# Tuning a nanobody against small archaeal modifier protein 2

The target was small archaeal modifier protein 2, a ubiquitin-like protein from Pyrococcus furiosus. The site considered here spanned several of its strands, the neighbouring loops and the C-terminal tail.

Target sequence: MKMIKVKVIGRNIEKEIEWREGMKVRDILRAVGFNTESAIAKVNGKVVLEDDEVKDGDFVEVIPVVSGG

Starting nanobody (VHH) sequence: QVQLQESGGGLVQPGGSLRLSCAASGFIDDSHGDYWVRQAPEKGLEWVSVIDPRGGSIYYADSVKGRFTVSRDNAKNTLYLQMNSLKPEDAAQYYCAKLVYISGDYEALVRGQGTQVTVSS

The predicted pose of the binder on its target:
């Protein structure tokens, strides 16, 4: 079974998502409740753009961003 | 609650330099890292750098390595980003951010209002 592991930093939330050909970073953000303006992502420790593809077995970290005011 | 104020943005020519500052105030005792992030028009957020206030570990995005330097003055509660050899693709709203707890039991990057960096020939 092809899977991507996703961790939302600071929320102790970890998910495994079935990987499909053509999956993009923005799809992962949406799956855990964010969008490209509310979080940043790292794939296997590297910063990524929202349109970058993710691969089978990738580890994705989602870091929420909020305004202080 | 932590408050962050970025400054030092402006208009610069390609190859130029700017130094951004981020003044922190309020309650800051739970920061697990100091970040610079940026957002270009019609793009998502891109993190730029992180510095661990306790360990001094510093990491940069590949797109800025060798050109940007982050530092912190703990006595002034101020984070700096020295940006050299600026390129048009560096133009963005720049935010400093701290990883802190929000409203009880979850963490987030809390950012200020940002400062604009424009690079034009």
């Amino acid at each position: 079974m092809k899977m991507i592991k996703v961790k939302v930093i600071g929320r102790n939330i970890e998910k495994e998502i079935e990987w499909r050909e053509g999956m993009k970073v923005r799809d992962i953000l949406r799956a855990v409740g964010f969008n490209t303006e509310s979080a940043i992502a790292k794939v296997n420790g590297k910063v990524v753009l929202e349109d970058d593809e993710v691969k089978d077995g990738d580890f994705v970290e989602v870091i929420p961003v909020v305004s202080g005011g | 609650q932590v408050q962050l104020q970025e400054s030092g943005g402006g208009l610069v020519q390609p190859g130029g330099s700017l130094r951004l500052s981020c003044a922190a105030s309020g309650f800051i005792d739970d920061s697990h890292g100091d970040y610079w992030v940026r957002q270009a028009p019609e793009k998502g957020l891109e993190w730029v750098s992180v510095i661990d206030p306790r360990g001094g570990s510093i990491y940069y995005a590949d797109s800025v390595k060798g050109r940007f330097t982050v530092s912190r003055d703990n006595a002034k509660n101020t984070l700096y980003l020295q940006m050299n050899s600026l390129k048009p693709e560096d133009a963005a709203q720049y935010y400093c951010a701290k990883l802190v707890y929000i409203s009880g039991d979850y963490e987030a990057l809390v950012r200020g209002q940002g400062t604009q960096v424009t690079v034009s020939s």

All structures and binding outcomes here were computed by a model, and none was measured. At each step, a script made substitutions in the current lead, meaning the best nanobody so far. Residues are numbered sequentially along each chain, not by an antibody scheme.

## Step 1: E107->S

A glutamate in the binder's CDR3 became serine. Its original contacts were unknown, because the starting design could not be placed reliably on the target.

By the model, the variant was slightly more likely to bind, and it became the current lead. S107 grazed target I9, G10, R11 and P64. A small neutral side chain may have been easier to fit beside this partly nonpolar patch than a long charged one.

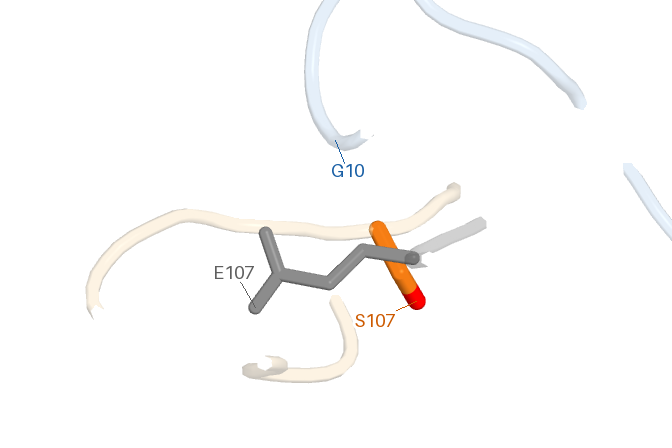
E107->S beside target G10, with the old side chain in gray, the new one in orange and the target in blue. Throughout, dashed lines are the polar contacts of just the one model drawn; some don't hold up in repeat predictions, and the text doesn't count them.

## Step 2: S103->G

Glycine replaced a CDR3 serine that had no consistent contact with the target.

The model rated binding about as likely as before, and the lead was kept. The variant's placement was uncertain, so contacts offered no explanation.

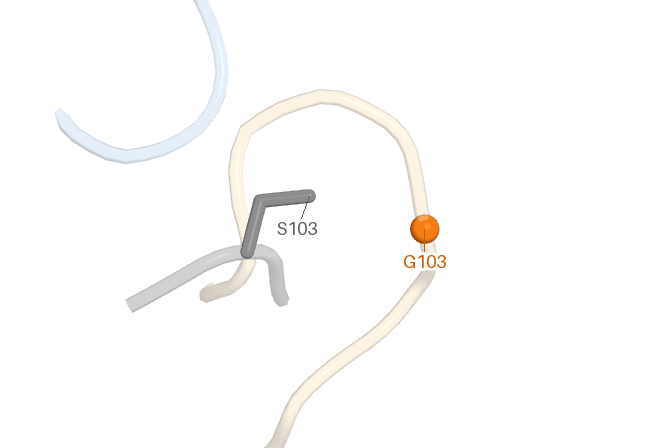
S103->G, with no target residue near enough to draw.

## Step 3: A108->F

The CDR3 alanine that rested against target V66 was enlarged to phenylalanine.

This made the design less likely to bind, by the model, and it was dropped. No reliable pose emerged. Plausibly, a space that suited a methyl group could not hold an aromatic ring.

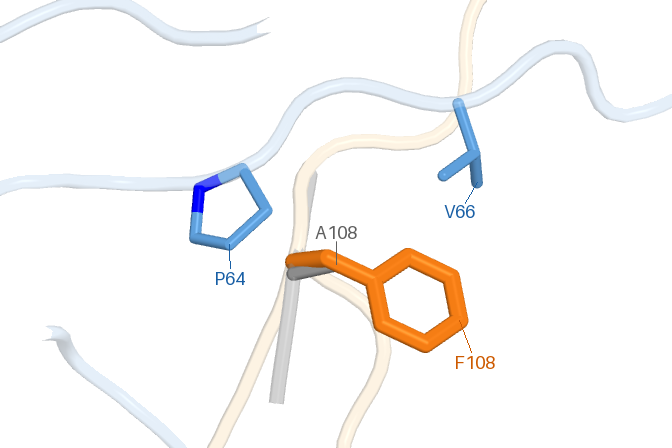
A108->F with target P64 and V66.

## Step 4: H32->Y

In CDR1, a histidine with no regular partner on the target became tyrosine.

The predicted chance of binding hardly moved, so the lead stayed. The model could not settle on a pose, leaving no evidence that the tyrosine had found a partner.

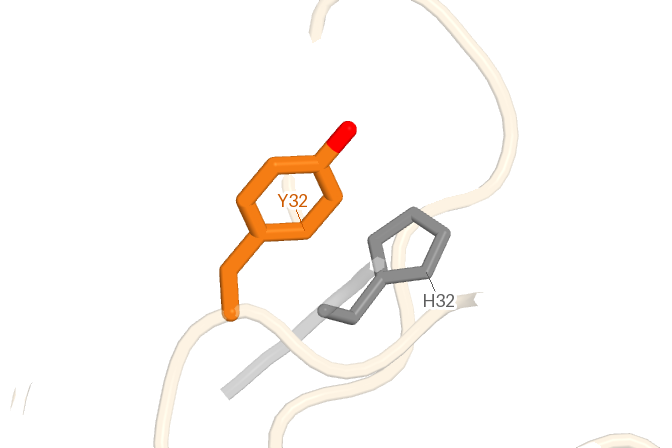
H32->Y, with no target residue in drawing range.

## Step 5: G33->D + R54->K + G55->D + S107->V

These substitutions spanned all three CDRs. Binder G33, R54 and G55 had no stable target contacts, while S107 lightly met target I9, G10, R11 and P64.

The model found this design more likely to bind, and all four substitutions were carried forward. D33 formed a salt bridge with target K42, and V107 sat against target G10, while K54 and D55 remained unengaged. The charge pair may have helped, as may valine's fit against glycine, which leaves its backbone accessible. Neither substitution was tested alone.

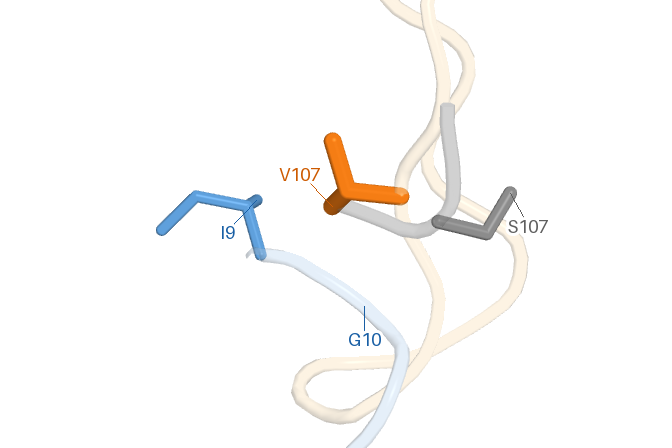
S107->V with target I9 and G10.

## Step 6: L99->Y

Tyrosine took the place of a CDR3 leucine that only brushed target I63.

Binding was about equally likely in the model, and leucine was retained. Y99 made fuller contact with I63, and binder Q3, W47 and Y106 gained contacts with target G69, L49 and I9, respectively. Added contacts thus did not guarantee a better prediction.

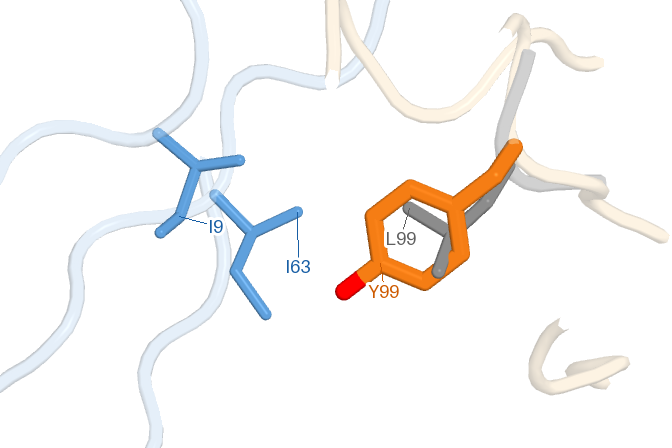
L99->Y with target I9 and I63.

## Step 7: Y106->D + V107->S + L109->W

In CDR3, Y106 had skimmed target G10 and R11, and V107 had rested on G10. L109 had nestled among target I40, I63 and V65, its backbone hydrogen-bonded to those of P64 and V66.

The variant came out less likely to bind, by the model, and was set aside. Its pose differed, with D106 just reaching target G10 and S107 just reaching I9. W109 lay against target I63 and V66 and hydrogen-bonded to the P64 backbone, but the backbone-to-backbone pairing was gone. Tryptophan may have been too bulky for leucine's place, though the two polar replacements could also have contributed.

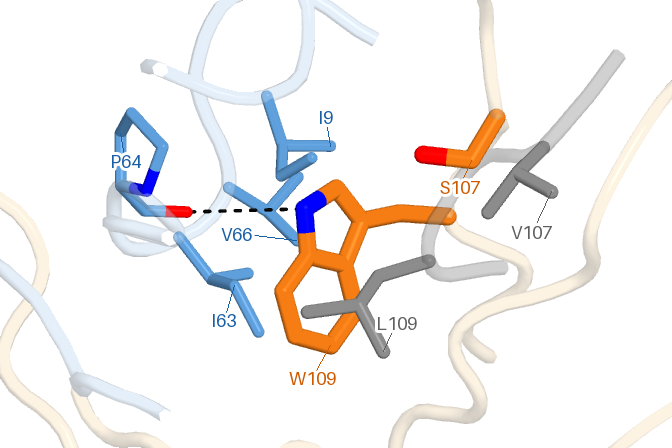
L109->W + V107->S with target I9, I63, P64 and V66, the old binder overlaid on the new pose.

## Step 8: P53->W + K54->S + D105->E

Binder P53 and K54, in CDR2, had no lasting target contacts, and D105, in CDR3, had a faint one with target G10.

The model judged the result less likely to bind, so the lead stood. None of the new side chains engaged the target. Binder V2 and Q3 gained contacts with target G69, and binder W47 hydrogen-bonded to the target V48 backbone. However, binder L109 and R111 lost their packing against target I63 and S67, respectively. These mixed, indirect changes pointed to no clear cause.

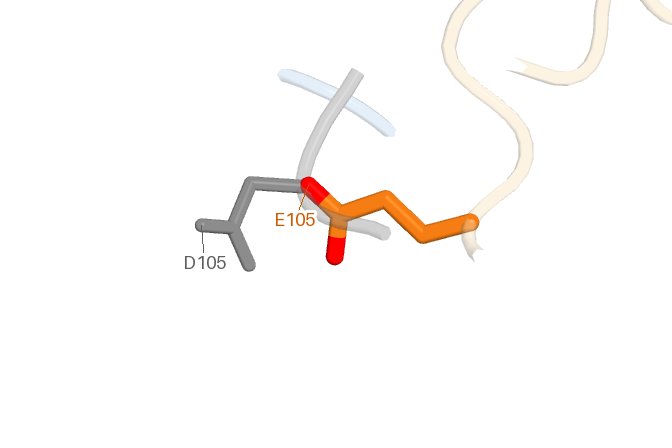
D105->E, with the old binder overlaid on the new pose and no target residue close enough to show.

## Step 9: Y35->E

The CDR1 tyrosine that lay against target I40 was exchanged for glutamate.

By the model, binding became far less likely, and the substitution was rejected. No dependable pose remained. Isoleucine offers a nonpolar surface that an aromatic ring can cover, whereas a carboxylate buried there would give up water for little return. That mismatch probably explained the loss.

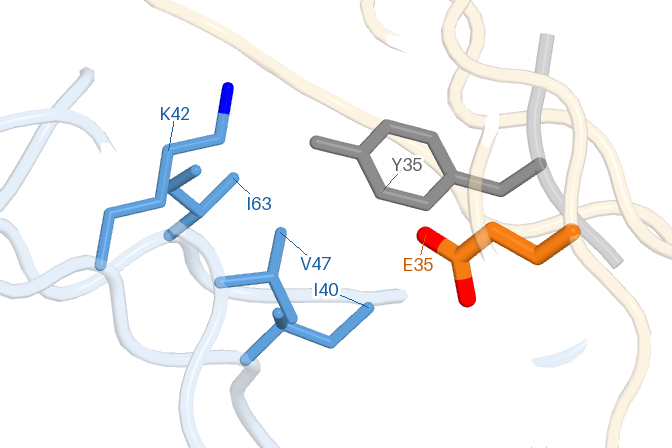
Y35->E with target I40, K42, V47 and I63.

## Step 10: K54->Y + L99->D + Y106->L + A108->G

Binder K54 had no steady partner. The other three touched the target lightly: L99 at I63, Y106 at G10 and R11, and A108 at P64 and V66.

This combination was less likely to bind in the model and was not kept. Y54 and D99 made no stable contact, L106 leaned on target I9, and G108 grazed target I9, I63 and P64. Binder W47 gained contacts with target V48 and L49, and binder Q113 with target S67. A charge near nonpolar I63, or a looser backbone at glycine, may have outweighed those gains.

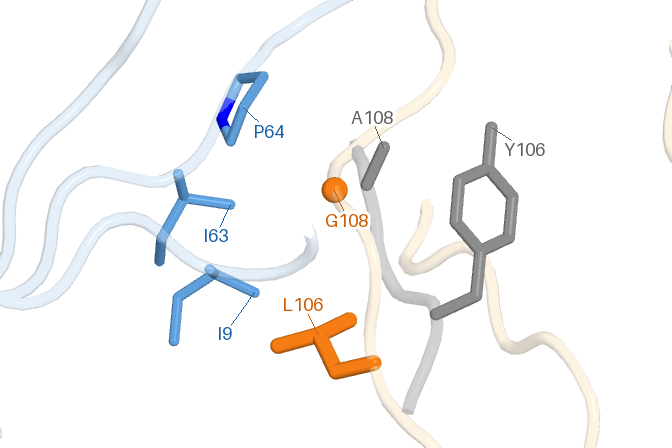
Y106->L + A108->G with target I9, I63 and P64, the old binder overlaid on the new pose.

## Step 11: I28->T + V100->L + S103->G

One CDR1 residue and two CDR3 residues were changed, none of them in sustained contact with the target.

The design was far more likely to bind, by the model, and became the current lead. The new residues did not engage the target either. Elsewhere, binder W47 settled against target L49 and binder V110 against target V66, while binder L109 lost its contact with target I63.

An indirect effect on loop shape was possible, but the contacts did not account for so large a gain. S103->G alone had made little difference in an earlier lead, and no single substitution could be credited.

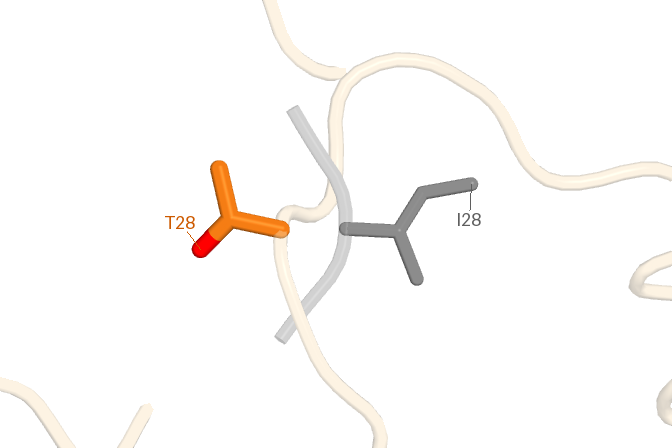
I28->T, with no target residue near enough to appear.

## Step 12: H32->Y + P53->W + L99->T

Binder H32 and P53 lacked regular target partners, and L99 made glancing contact with target I63.

The model saw this variant as roughly as likely to bind as the lead, which was retained. None of the new residues held a target contact, although binder Y106 now pressed on target I9 and I63, and binder V107 on target G10. Leucine's light touch at position 99 seemed dispensable, or was offset by these contacts.

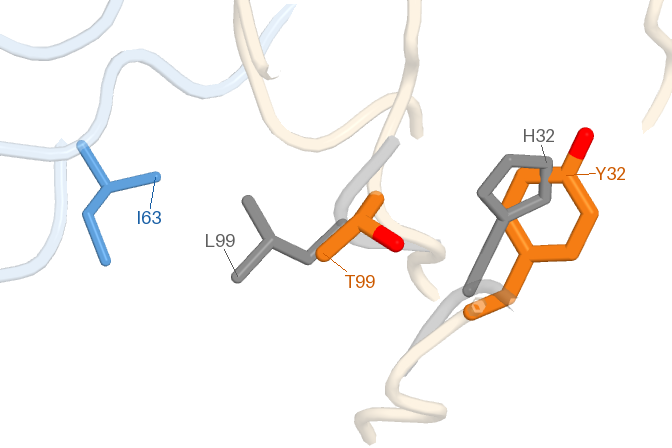
L99->T + H32->Y with target I63.

## Step 13: D34->E

A CDR1 aspartate without a consistent target contact was lengthened to glutamate.

The modelled likelihood of binding was essentially unchanged, and aspartate stayed. E34 kept the charge and likewise found no partner. The contacts of binder W47 with target L49 and binder V110 with target V66 disappeared, which suggested that they alone had not produced the gain in step 11.

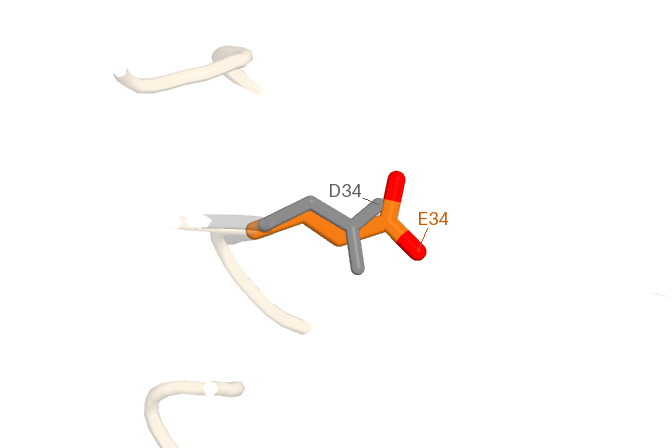
D34->E, with no target residue close enough to draw.

## Step 14: Y106->F + L109->W + V110->Y

Binder Y106 had brushed target I9 and G10, and V110 had rested on target V66. L109 had contacted target I40 and V65 while pairing with the backbone of P64 and V66.

The model rated this design far less likely to bind, and it was discarded. It could not be placed with confidence. As in step 7, a set containing W109 fared poorly, consistent with crowding where the two backbones met, though the larger residue at 110 could have shared the blame.

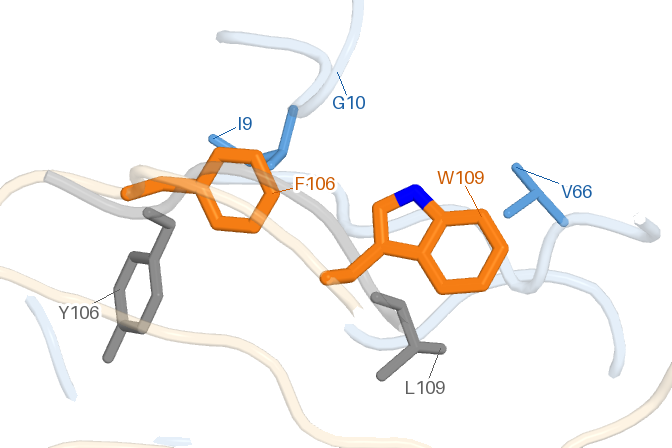
L109->W + Y106->F with target I9, G10 and V66, the old binder overlaid on the new pose.

## Step 15: P53->W + Y106->F + A108->G

Binder P53 had no stable contact, Y106 lightly met target I9 and G10, and A108 lightly met target P64 and V66.

Binding was much less likely, by the model, and the lead held. F106 lay against target I9, G10 and I63, while G108 only grazed P64. Binder E46 replaced W47 against target L49, and new hydrogen bonds joined binder W47 to target V47 and binder V107 to target R11.

The contacts did not readily explain the drop. P53->W had been tolerated in step 12, whereas G108 had also featured in the loss at step 10, making backbone flexibility a suspect, though an unproven one.

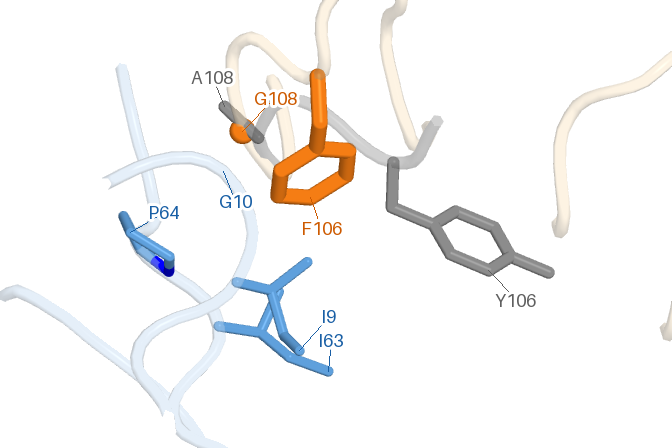
Y106->F + A108->G with target I9, G10, I63 and P64, the old binder overlaid on the new pose.

## Step 16: Y35->R + A108->I + V110->M

Binder Y35 had covered target I40, A108 had skimmed target P64 and V66, and V110 had leaned on V66.

The variant was predicted to be far less likely to bind and went no further. It had no trustworthy pose. A charge at 35 and bulk at 108 had each been unfavorable alone, so either might have been responsible here. The effect of M110 could not be separated.

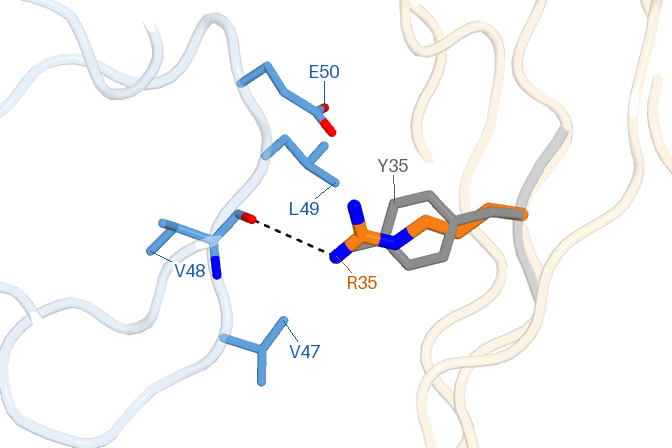
Y35->R with target V47, V48, L49 and E50, the old binder overlaid on the new pose.

## Step 17: Y106->M

Methionine replaced the CDR3 tyrosine that just reached target I9 and G10.

By the model, the design was neither clearly more nor less likely to bind, and tyrosine was kept. M106 fitted against target I9, while binder Q39 and L99 gained packing with target E37 and I63, respectively. Position 106 apparently did not require an aromatic ring.

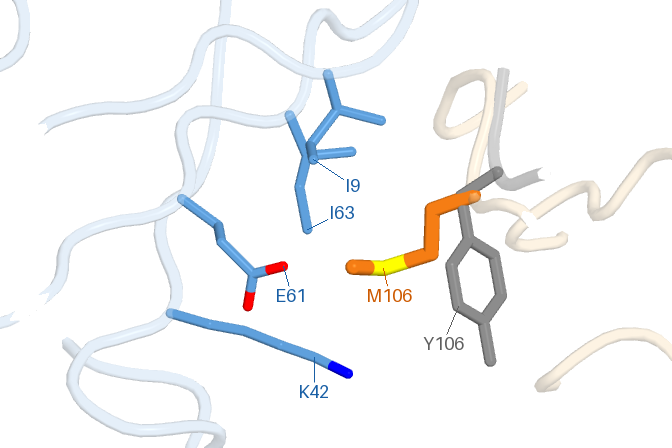
Y106->M with target I9, K42, E61 and I63.

## Step 18: D30->N + D105->E + Y106->L

Neither binder aspartate had a steady target partner in the current lead, and Y106 made only slight contact with target I9 and G10.

The computed chance of binding stayed about level, leaving the lead in place. N30 and E105 were unengaged, and L106 rested on target I9. Binder W47 gained a hydrogen bond to the target V48 backbone, while binder V110 lost its contact with target V66. Tolerance of L106 here hinted that the loss in step 10 had come from the accompanying substitutions.

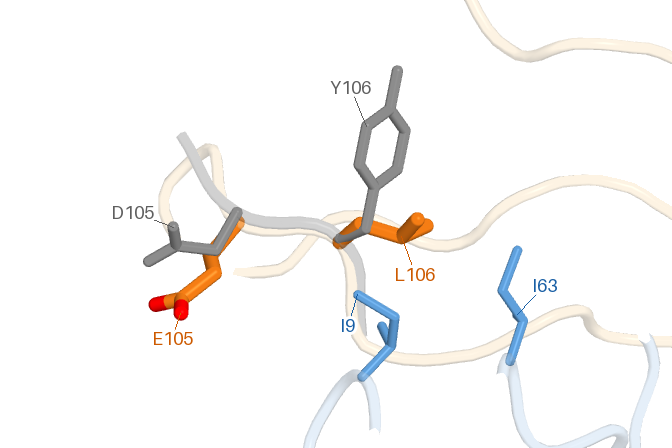
Y106->L + D105->E with target I9 and I63.

## Step 19: Y35->W + Y106->W + A108->M + L109->F

All four binder side chains grew. Y35 had contacted target I40, Y106 had grazed target I9 and G10, and A108 had grazed target P64 and V66. L109 had sat against target I40 and V65, with backbone hydrogen bonds to P64 and V66.

The model found the variant far less likely to bind, and it was rejected. No convincing pose was found. Since no charge was added, excess bulk was a reasonable explanation, though it could not be traced to one position.

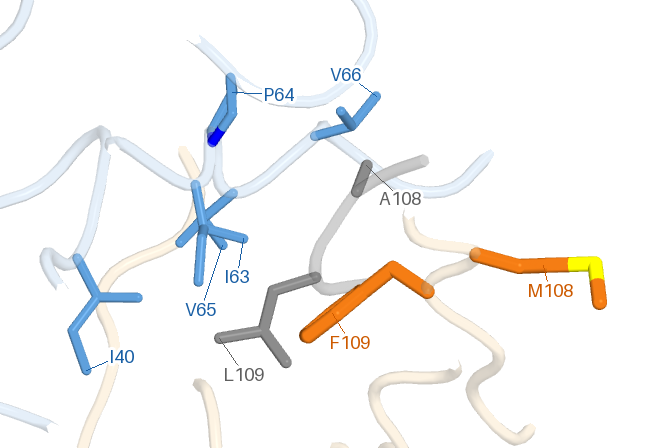
L109->F + A108->M with target I40, I63, P64, V65 and V66.

## The resulting design

The best design was the lead from step 11, which differed from the start by I28->T + G33->D + R54->K + G55->D + V100->L + S103->G + E107->V. By the model, it was far more likely to bind than the starting nanobody, and its interface was predicted with moderate confidence.

Final sequence: QVQLQESGGGLVQPGGSLRLSCAASGFTDDSHDDYWVRQAPEKGLEWVSVIDPKDGSIYYADSVKGRFTVSRDNAKNTLYLQMNSLKPEDAAQYYCAKLLYIGGDYVALVRGQGTQVTVSS

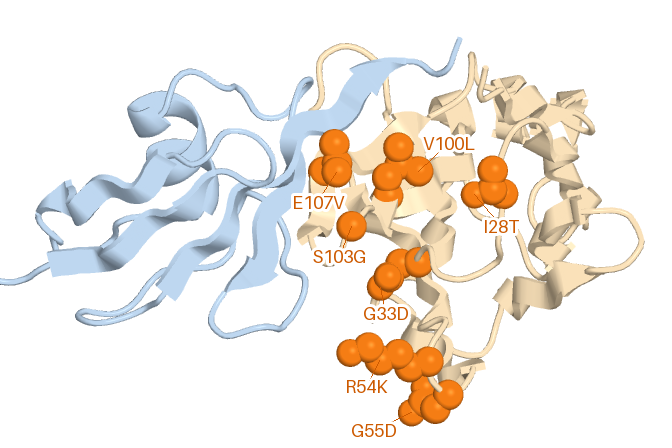
The final complex, with the target in pale blue, the binder in pale orange and side chains that differ from the start as orange spheres.

## What this target wants from a binder

The predictions favored backbone pairing along the target's C-terminal strand and tail. Binder L109 hydrogen-bonded with target P64 and V66, binder R111 with V66 and G68, and binder V2 with G69. Nonpolar packing surrounded this pairing, with binder Y35 on target I40, L109 on I40 and V65, V110 on V66, and R111 on V65.

The framework carried much of the rest. Binder G44 hydrogen-bonded to target E50, binder L45 met target T36, E37 and V65, and binder W47 covered target V47, V48 and L49. Framework positions were never substituted, so their preferences remained untested.

Among the side chains tried, the model favored tyrosine at binder position 35, a small alanine at 108, and moderately sized aliphatic residues at 109 and 110, although those last two were only varied in combinations. Position 106 also accepted methionine or leucine, and 99 accepted tyrosine or threonine. The sets from steps 5 and 11 were best kept whole, since their benefit was never isolated and the salt bridge from binder D33 to target K42 was not among the final design's main contacts.

The predictions argued against a charge at 35 or a bulky residue at 108 and, less certainly, against glycine at 108 or aromatic rings at 109 and 110. Overall, they favored preserving the close fit around target I40 and P64 to V66 over adding contacts at its edges.